Scientist: The target is an HTH LytTR-type domain-containing protein from Paenibacillaceae, and the binder is a 70-residue minibinder.

Target sequence: MHQPVTRDRNNESEVIMMDMAEVLYIQTEDGAVVFHTSSGRVYPLVPSLSMYSKHIEALGFYKLDRTNLVNMRKLKDFDEKRGLVYFDETSSADRQSAIVAFMNIGKLKDLITSWIERNLK

Starting binder sequence: DSELLQLYLAYLQMLRGQLRDLEAAATDEDEEIKRDIKDTRIGISFTKMHIRRTLERMGMAGDFDEIVNQ

This is the structural model for those sequences.
């Protein structure tokens, strides 16, 4: 599934057709919806988190916090203490992360670790 | 440019269909659907902007209204 995105928050730059399977996570940030990829941030033409959740659940996206949709097929690591999931095995200051709602960590722990175990095989 | 224009027009048609479905399902009490309607209209506006730019590059700026307003 592909979606039109730009690299510009105001959607004035060139449109790129983004393969949603390559998006790591989607996050609301200061009133914008941001697709986070390994090559950086892109912005969809329709700024709605809820609309993407309706269409990409089958691709393995799951809401881990009220402000995100996380591609569970891309998960590589989980810091349960901090409530963060990661998309890279290497421990670096710059590795991307997404939030797991603290109230739901206990409920989501087994799901998250199951996906990571599958993804690392 | 001609392939890019066709891609934008297909996306515009998809968004218009989505907007019709949302408007048909909307109630005064459903704030999520109301927000989705507003965001879909924003997406339509951005798509039209890219159609206009594409038509300008093709020397067809005068055809914009005809092309987007079926």
């Amino acid at each position: 599934m592909h979606q039109p995105v730009t690299r510009d928050r105001n959607n004035e730059s060139e449109v790129i057709m983004m393969d949603m399977a390559e998006v790591l996570y989607i996050q609301t940030e200061d009133g914008a919806v941001v697709f986070h990829t390994s090559s950086g941030r892109v912005y969809p033409l329709v700024p709605s988190l809820s609309m993407y959740s309706k269409h990409i659940e089958a691709l393995g996206f799951y809401k881990l916090d009220r402000t995100n949709l996380v591609n569970m097929r891309k998960l590589k690591d989980f810091d349960e203490k901090r409530g963060l999931v990661y998309f890279d095995e290497t421990s670096s200051a710059d590795r991307q992360s997404a939030i797991v709602a603290f109230m739901n960590i206990g409920k989501l722990k087994d799901l998250i670790t199951s996906w990571i175990e599958r993804n690392l095989k | 440019d001609s392939e890019l224009l066709q891609l934008y027009l297909a996306y515009l048609q998809m968004l218009r269909g989505q907007l019709r479905d949302l408007e048909a399902a909307a109630t005064d009490e459903d704030e999520e659907i109301k927000r989705d309607i507003k965001d879909t209209r924003i997406g339509i506006s951005f798509t039209k902007m890219h159609i206009r730019r594409t038509l300008e590059r093709m020397g067809m700026a005068g055809d914009f209204d005809e092309i987007v307003n079926q």

Where do they meet?

Colleague: The site spans the target's strand residues P4 and M17, the loop from N10 to V15, the loop from L45 to S48, and the helix carrying S50 and M51. The binder lays its first and second helices against it. All the structures and shifts in binding we discuss are computed, and none is confirmed by measurement.

Scientist: With the starting design as the running best, does I42L push the binder's predicted affinity up or down?

Colleague: Far down, by prediction. I42, on the binder's second helix, rests against the target's P47, and the mutant has no reliable bound position. Leucine is just as large but branches farther from the backbone, so shape may be the problem. Isoleucine stays.

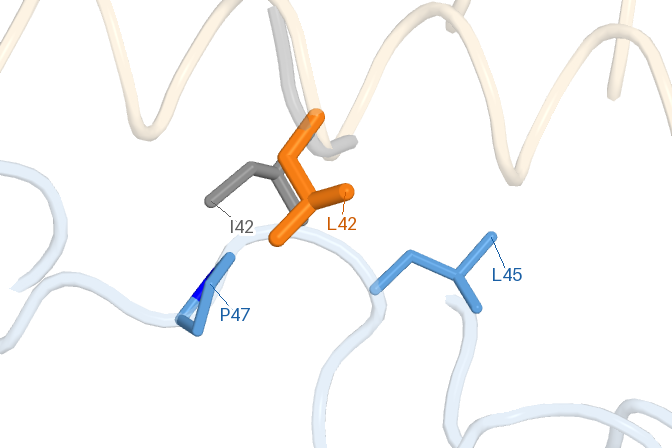
Binder change I42L beside target L45 and P47, with the old side chain gray, the new one orange and target residues blue. Dashes in these pictures mark polar contacts in a single prediction; the text follows the consensus of the predictions, so the two can differ.

Scientist: Is the target expected to be bound less tightly after S2L?

Colleague: No, about equally tightly in the prediction. Position 2, early in the binder's first helix, makes no lasting contact as serine or leucine, so the added hydrophobic surface apparently has no partner. Binder L7 also loses touch with target M17, at no evident cost. The change is not kept.

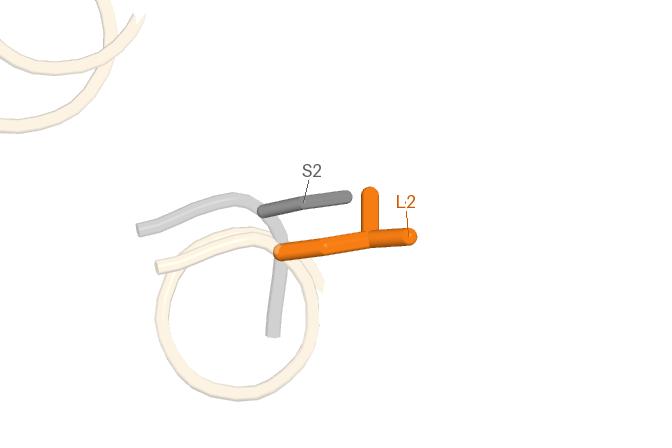
Binder change S2L, with no target residue near enough to draw.

Scientist: If Y8F+Q18L+E32N+D36N goes into the binder, is the modelled complex more or less stable?

Colleague: Less stable, as modelled. On the binder's first helix, Y8 lies against target V15 and Q18 against target M51. On the second, E32 grazes target S50, while D36 hydrogen-bonds to target S48 and S50 and touches M51. The mutant's placement is uncertain, and no single change can be blamed. The running best stands.

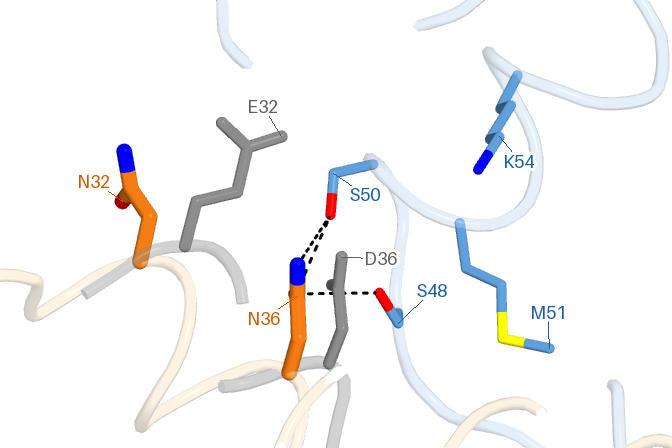
Binder changes D36N and E32N beside target S48, S50, M51 and K54.

Scientist: Would D39N make the binder's predicted binding worse or better?

Colleague: Worse, the prediction says. D39, on the binder's second helix, sits against target P47 and S48. Asparagine removes the charge while keeping nearly the same bulk, so neutralizing this spot seems insufficient to help. There is no dependable mutant structure to explain the decline, and the change is dropped.

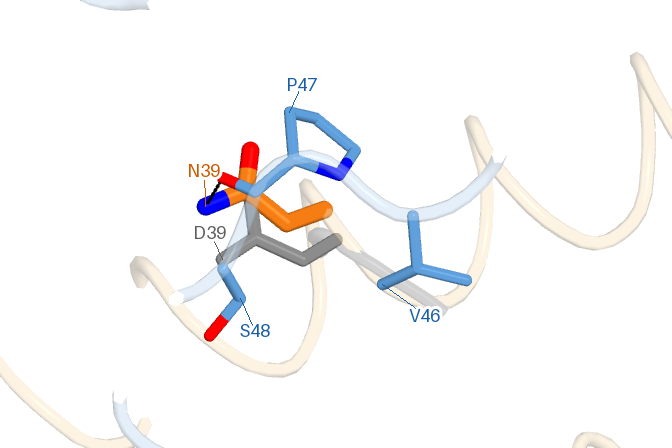
Binder change D39N beside target V46, P47 and S48.

Scientist: Does Y11W move the computed affinity up or down?

Colleague: The computed affinity goes down. Y11, on the binder's first helix, leans on target P4, and aromatic rings often pair well with proline. Tryptophan is also aromatic, but it is larger and lacks the hydroxyl. Either difference could matter, since its contacts can't be placed reliably. Tyrosine stays.

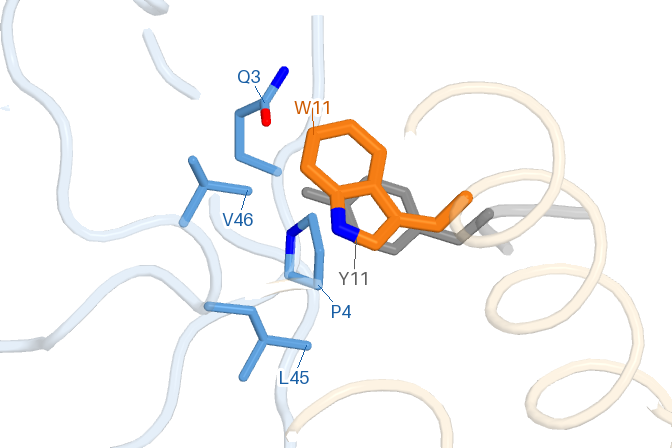
Binder change Y11W beside target Q3, P4, L45 and V46.

Scientist: Should we expect the target to be held less tightly after D36I?

Colleague: Yes, less tightly, by prediction. Isoleucine's side chain cannot make the hydrogen bonds that binder D36 forms with target S48 and S50. Losing them is a plausible cause, though the mutant's bound arrangement is unresolved. The starting design remains the running best.

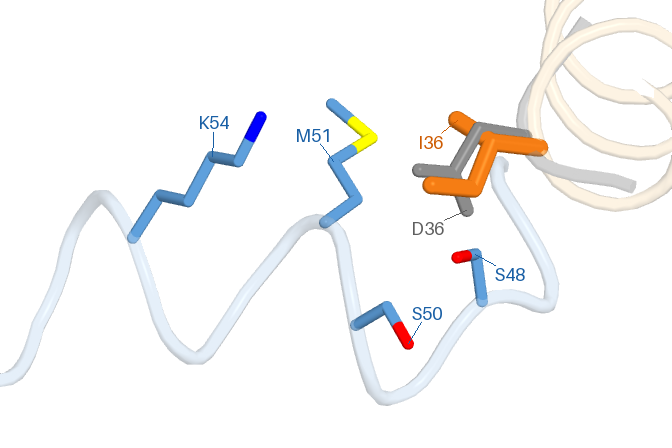
Binder change D36I beside target S48, S50, M51 and K54.

Scientist: With D39A in the binder, is the predicted complex more or less stable?

Colleague: It is predicted to be more stable. Alanine nestles against target P47 and S48, as aspartate does. Since neutral asparagine fares worse, the benefit probably involves small size and nonpolar character, with a methyl group fitting easily against this loop. D39A enters the running best.

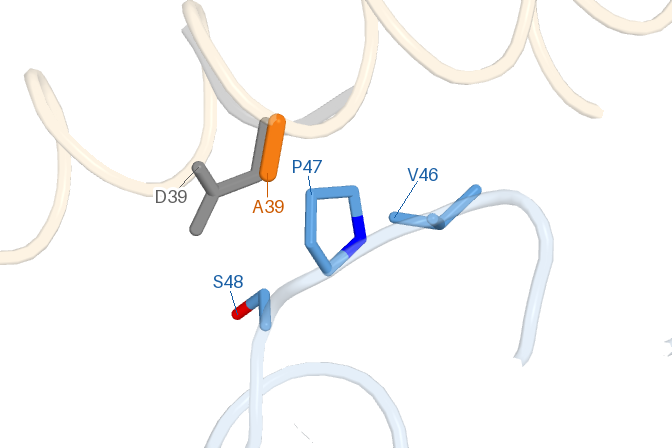
Binder change D39A beside target V46, P47 and S48.

Scientist: Would T40V make that design a worse or better binder in the prediction?

Colleague: Better, as predicted. T40, on the binder's second helix, only brushes target V46 and M51, whereas valine settles against M51. Swapping a hydroxyl for a methyl preserves the shape and likely suits methionine's oily side chain. T40V is carried forward with D39A.

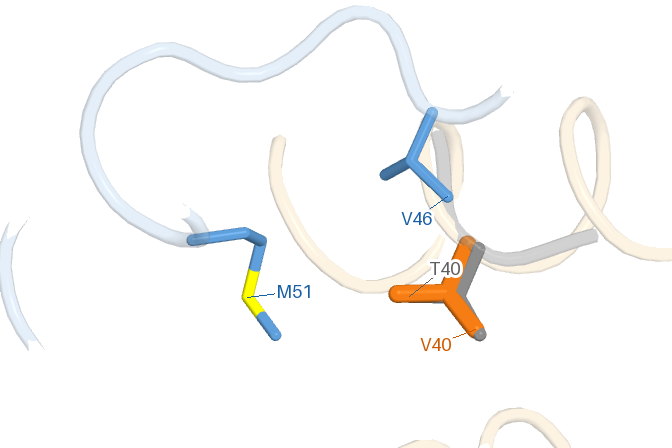
Binder change T40V beside target V46 and M51.

Scientist: What is your view of A39Y: predicted affinity up or down?

Colleague: Predicted affinity falls sharply. Binder A39 fits against target P47 and S48, while the tyrosine mutant finds no convincing placement. Together with the aspartate and asparagine results, that suggests there is little room here. Alanine stays.

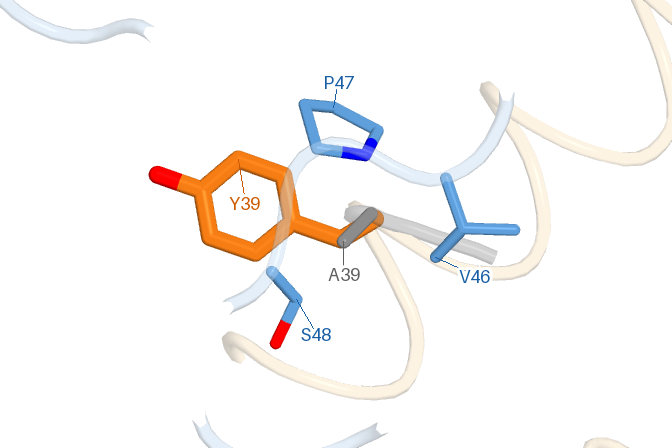
Binder change A39Y beside target V46, P47 and S48.

Scientist: Is the target predicted to be bound less tightly after Y8E?

Colleague: Yes, predicted binding is far looser. The ring of binder Y8 covers target V15. Glutamate would bring a charge to that hydrophobic spot, which is probably costly, although the mutant's own contacts are uncertain. The running best is unchanged.

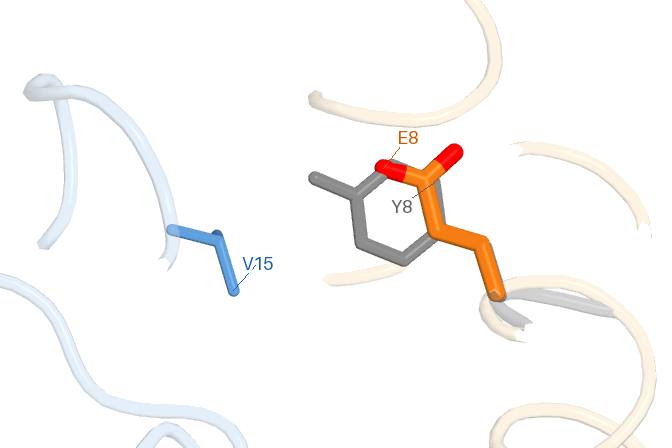
Binder change Y8E beside target V15, with the mutant overlaid on the earlier design's pose.

Scientist: If F46R goes in, does the modelled complex become more or less stable?

Colleague: More stable, as modelled. F46, on the binder's second helix, lies against target N10, N11 and L45. Arginine gives up L45 but stays against both asparagines, adding hydrogen bonds to N11 and the backbone of N10. A long, flexible chain with a polar tip seems to suit this polar loop better than a rigid ring. F46R joins the running best.

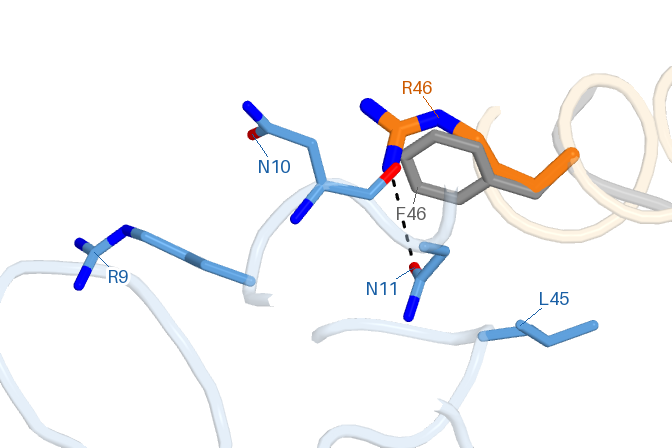
Binder change F46R beside target R9, N10, N11 and L45.

Scientist: Would L7Q worsen or improve the expected binding?

Colleague: Neither, by prediction. L7, on the binder's first helix, rests on target M17, which glutamine only skims. Binder R46 also loses its hydrogen bond to the backbone of target N10. Neither contact appears decisive, and the running best keeps leucine.

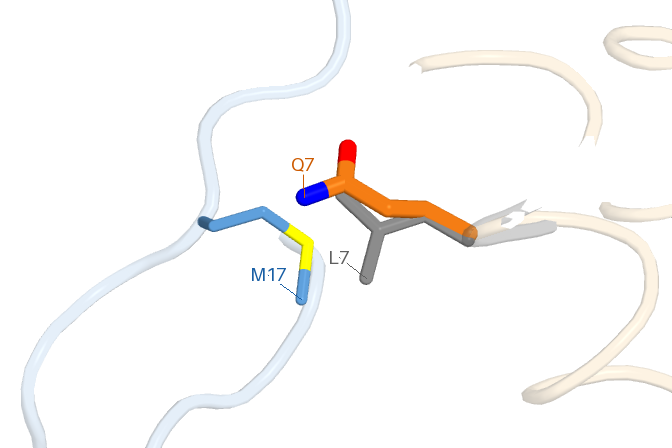
Binder change L7Q beside target M17.

Scientist: Does D36N+I42L+R46Q+H50Q push the computed affinity up or down?

Colleague: The computed affinity drops a long way. These changes reach the binder's contacts with target S48, S50, M51 and P47, as well as its hold on the asparagine loop. There, alongside R46, binder H50 hydrogen-bonds to the backbone of target N11 and touches V15. The mutant has no trustworthy pose. I42L is a suspect, given its result alone, but the effects can't be separated. The set is dropped.

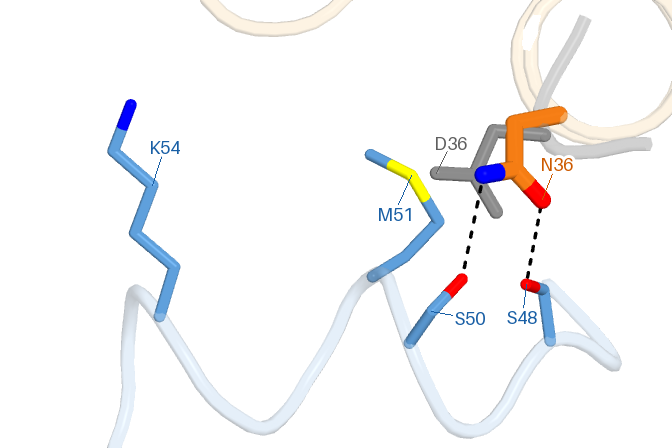
Binder change D36N beside target S48, S50, M51 and K54.

Scientist: Is a looser hold on the target predicted after R46M?

Colleague: No, the predicted hold is about equally tight. Methionine gives up arginine's hydrogen bonds and lies against target N11 and L45. Those bonds therefore seem dispensable, and the advantage over phenylalanine may come from the long, flexible chain both residues share. Arginine stays.

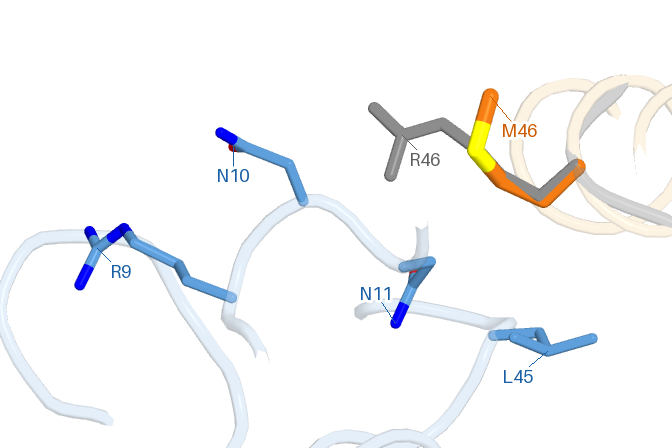
Binder change R46M beside target R9, N10, N11 and L45.

Scientist: With L7Q+A26E+M49K+H50Y, is the computed complex more or less stable?

Colleague: About equally stable, as computed. On the binder's second helix, M49 touches target E12, whereas lysine forms a salt bridge with it and hydrogen-bonds to the backbone of N11. Binder Y50 keeps histidine's contacts with target N11 and V15, adding a bond to the backbone of S13 and contact with L45. Binder Q7 hardly reaches target M17, and position 26, in a binder loop, has no steady partner either way.

Elsewhere, binder R46 trades its bond to the backbone of target N10 for one to L45, which it now also touches, while binder Y11 loses contact with that leucine. Gains and losses may cancel, and polar bonds must also repay the cost of shedding water. The running best stands.

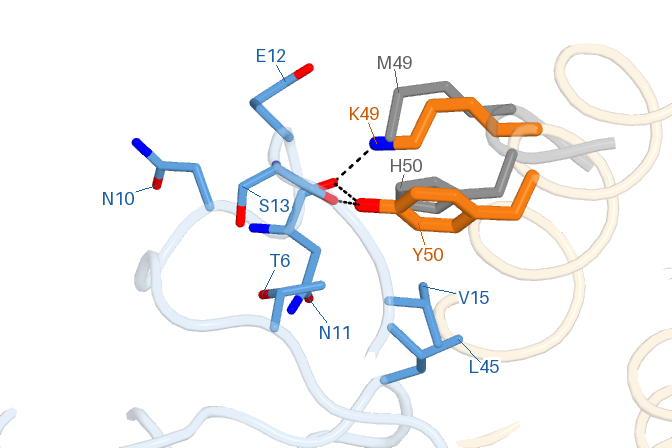
Binder changes H50Y and M49K beside target T6, N10, N11, E12, S13, V15 and L45.

Scientist: Would I42M make the modelled binding worse or better?

Colleague: Neither, as modelled. Methionine rests on target P47 as isoleucine does. Its unbranched chain may adapt where leucine's fork cannot, though the leucine results come from different versions of the binder. Isoleucine is retained.

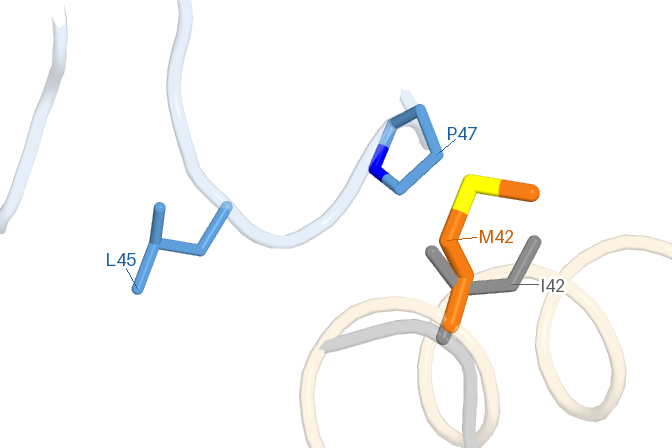
Binder change I42M beside target L45 and P47.

Scientist: Does L7F send the predicted affinity up or down?

Colleague: In neither direction, it seems from the prediction. Phenylalanine keeps leucine's contact with target M17 and also reaches P4. With glutamine tolerated too, binder position 7 appears undemanding. The change is not carried forward.

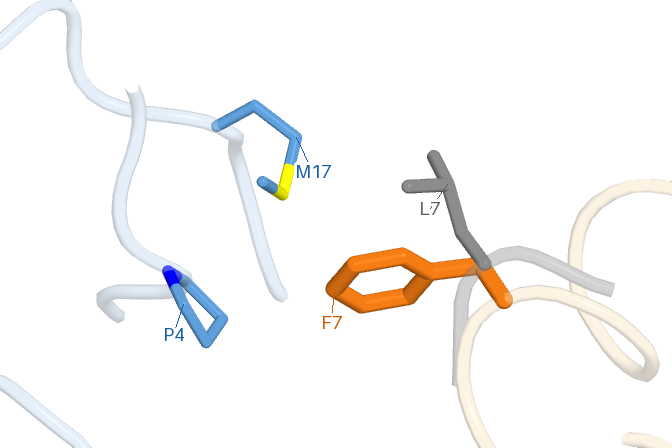
Binder change L7F beside target P4 and M17.

Scientist: Is the target expected to be bound less tightly after D36M?

Colleague: Yes, less tightly in the prediction. Methionine touches target S50 and M51 but loses aspartate's hydrogen bonds to S48 and S50. Binder E32 picks up a bond to target S50, while binder R46 loses its bond to the backbone of target N10. As with isoleucine, a hydrophobic side chain seems a poor partner for the serines. The running best is unchanged.

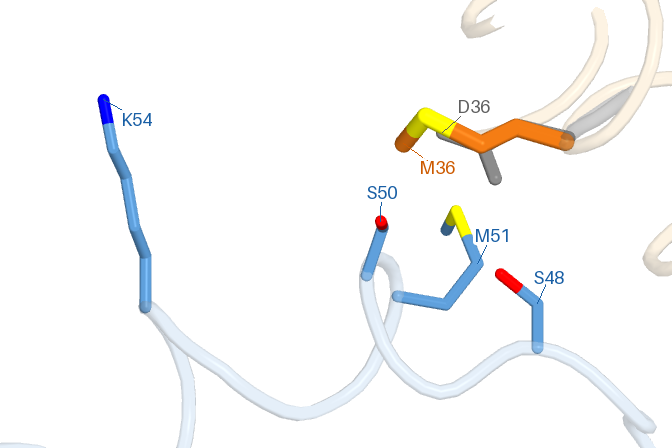
Binder change D36M beside target S48, S50, M51 and K54.

Scientist: If L7Q+Y8L+D36N+S45A goes in, is the predicted complex more or less stable?

Colleague: More stable, by prediction, and this mutant becomes the running best. Binder N36 preserves the hydrogen bonds to target S48 and S50 and the contact with M51. Binder Q7 lies against target M17 as leucine does. Binder L8 only grazes target P4 and V15, where tyrosine sits against V15, and position 45 on the second helix makes no lasting contact before or after.

Nearby, binder L4 now meets target V15 and M17, and binder Y11 gains a hydrogen bond to target Q3 while losing touch with L45. Binder R46 loses its bond to the backbone of target N10. The first helix may be seated better, but no change can take individual credit, and D36N also appears in sets that fare worse.

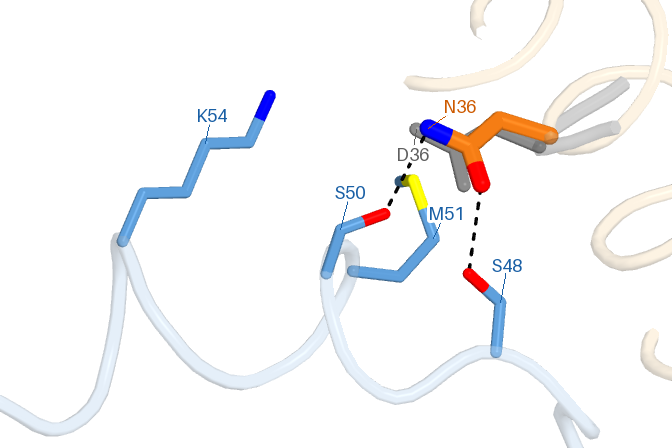
Binder change D36N beside target S48, S50, M51 and K54.

Scientist: Which design is best overall?

Colleague: That one, carrying L7Q+Y8L+D36N+D39A+T40V+S45A+F46R. It is predicted to bind far better than the start, and its interface is modelled with confidence.

Final binder sequence: DSELLQQLLAYLQMLRGQLRDLEAAATDEDEEIKRNIKAVRIGIARTKMHIRRTLERMGMAGDFDEIVNQ

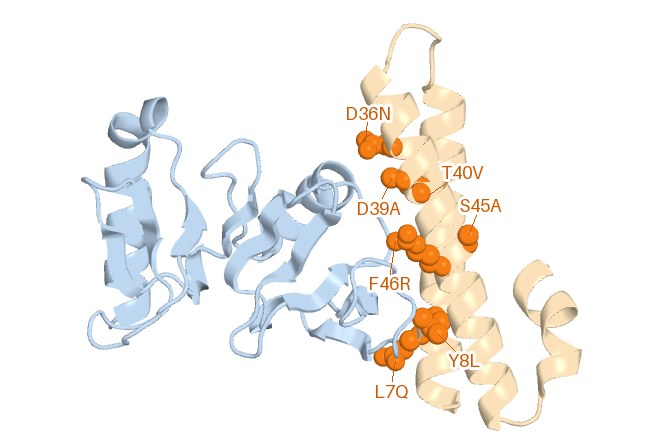
The whole final complex, with the target pale blue, the binder pale orange and side chains that differ from the start as orange spheres.

Scientist: What does this target want from a binder?

Colleague: On the binder's second helix, the predictions favor a short hydrogen-bonding residue at 36, aspartate or asparagine, for target S48 and S50. They favor alanine at 39 and isoleucine or methionine at 42 against target P47, valine at 40 against target M51, and a long, flexible arginine or methionine at 46 beside target N11. Binder H50 and R53 bond to the target backbone at N11 and E12, though neither is varied alone.

On the first helix, the favored design has Y11 on target P4, L4 on target V15 and M17, L15 on target V46, and Q18 and L22 on target M51, with Q18 also bonding to target H55. Binder position 7 accepts varied side chains.

The predictions argue against hydrophobic residues at binder position 36, bulk at 39, leucine at 42, tryptophan at 11 and glutamate at 8. They favor matching size, shape and polarity at each spot over simply adding contacts.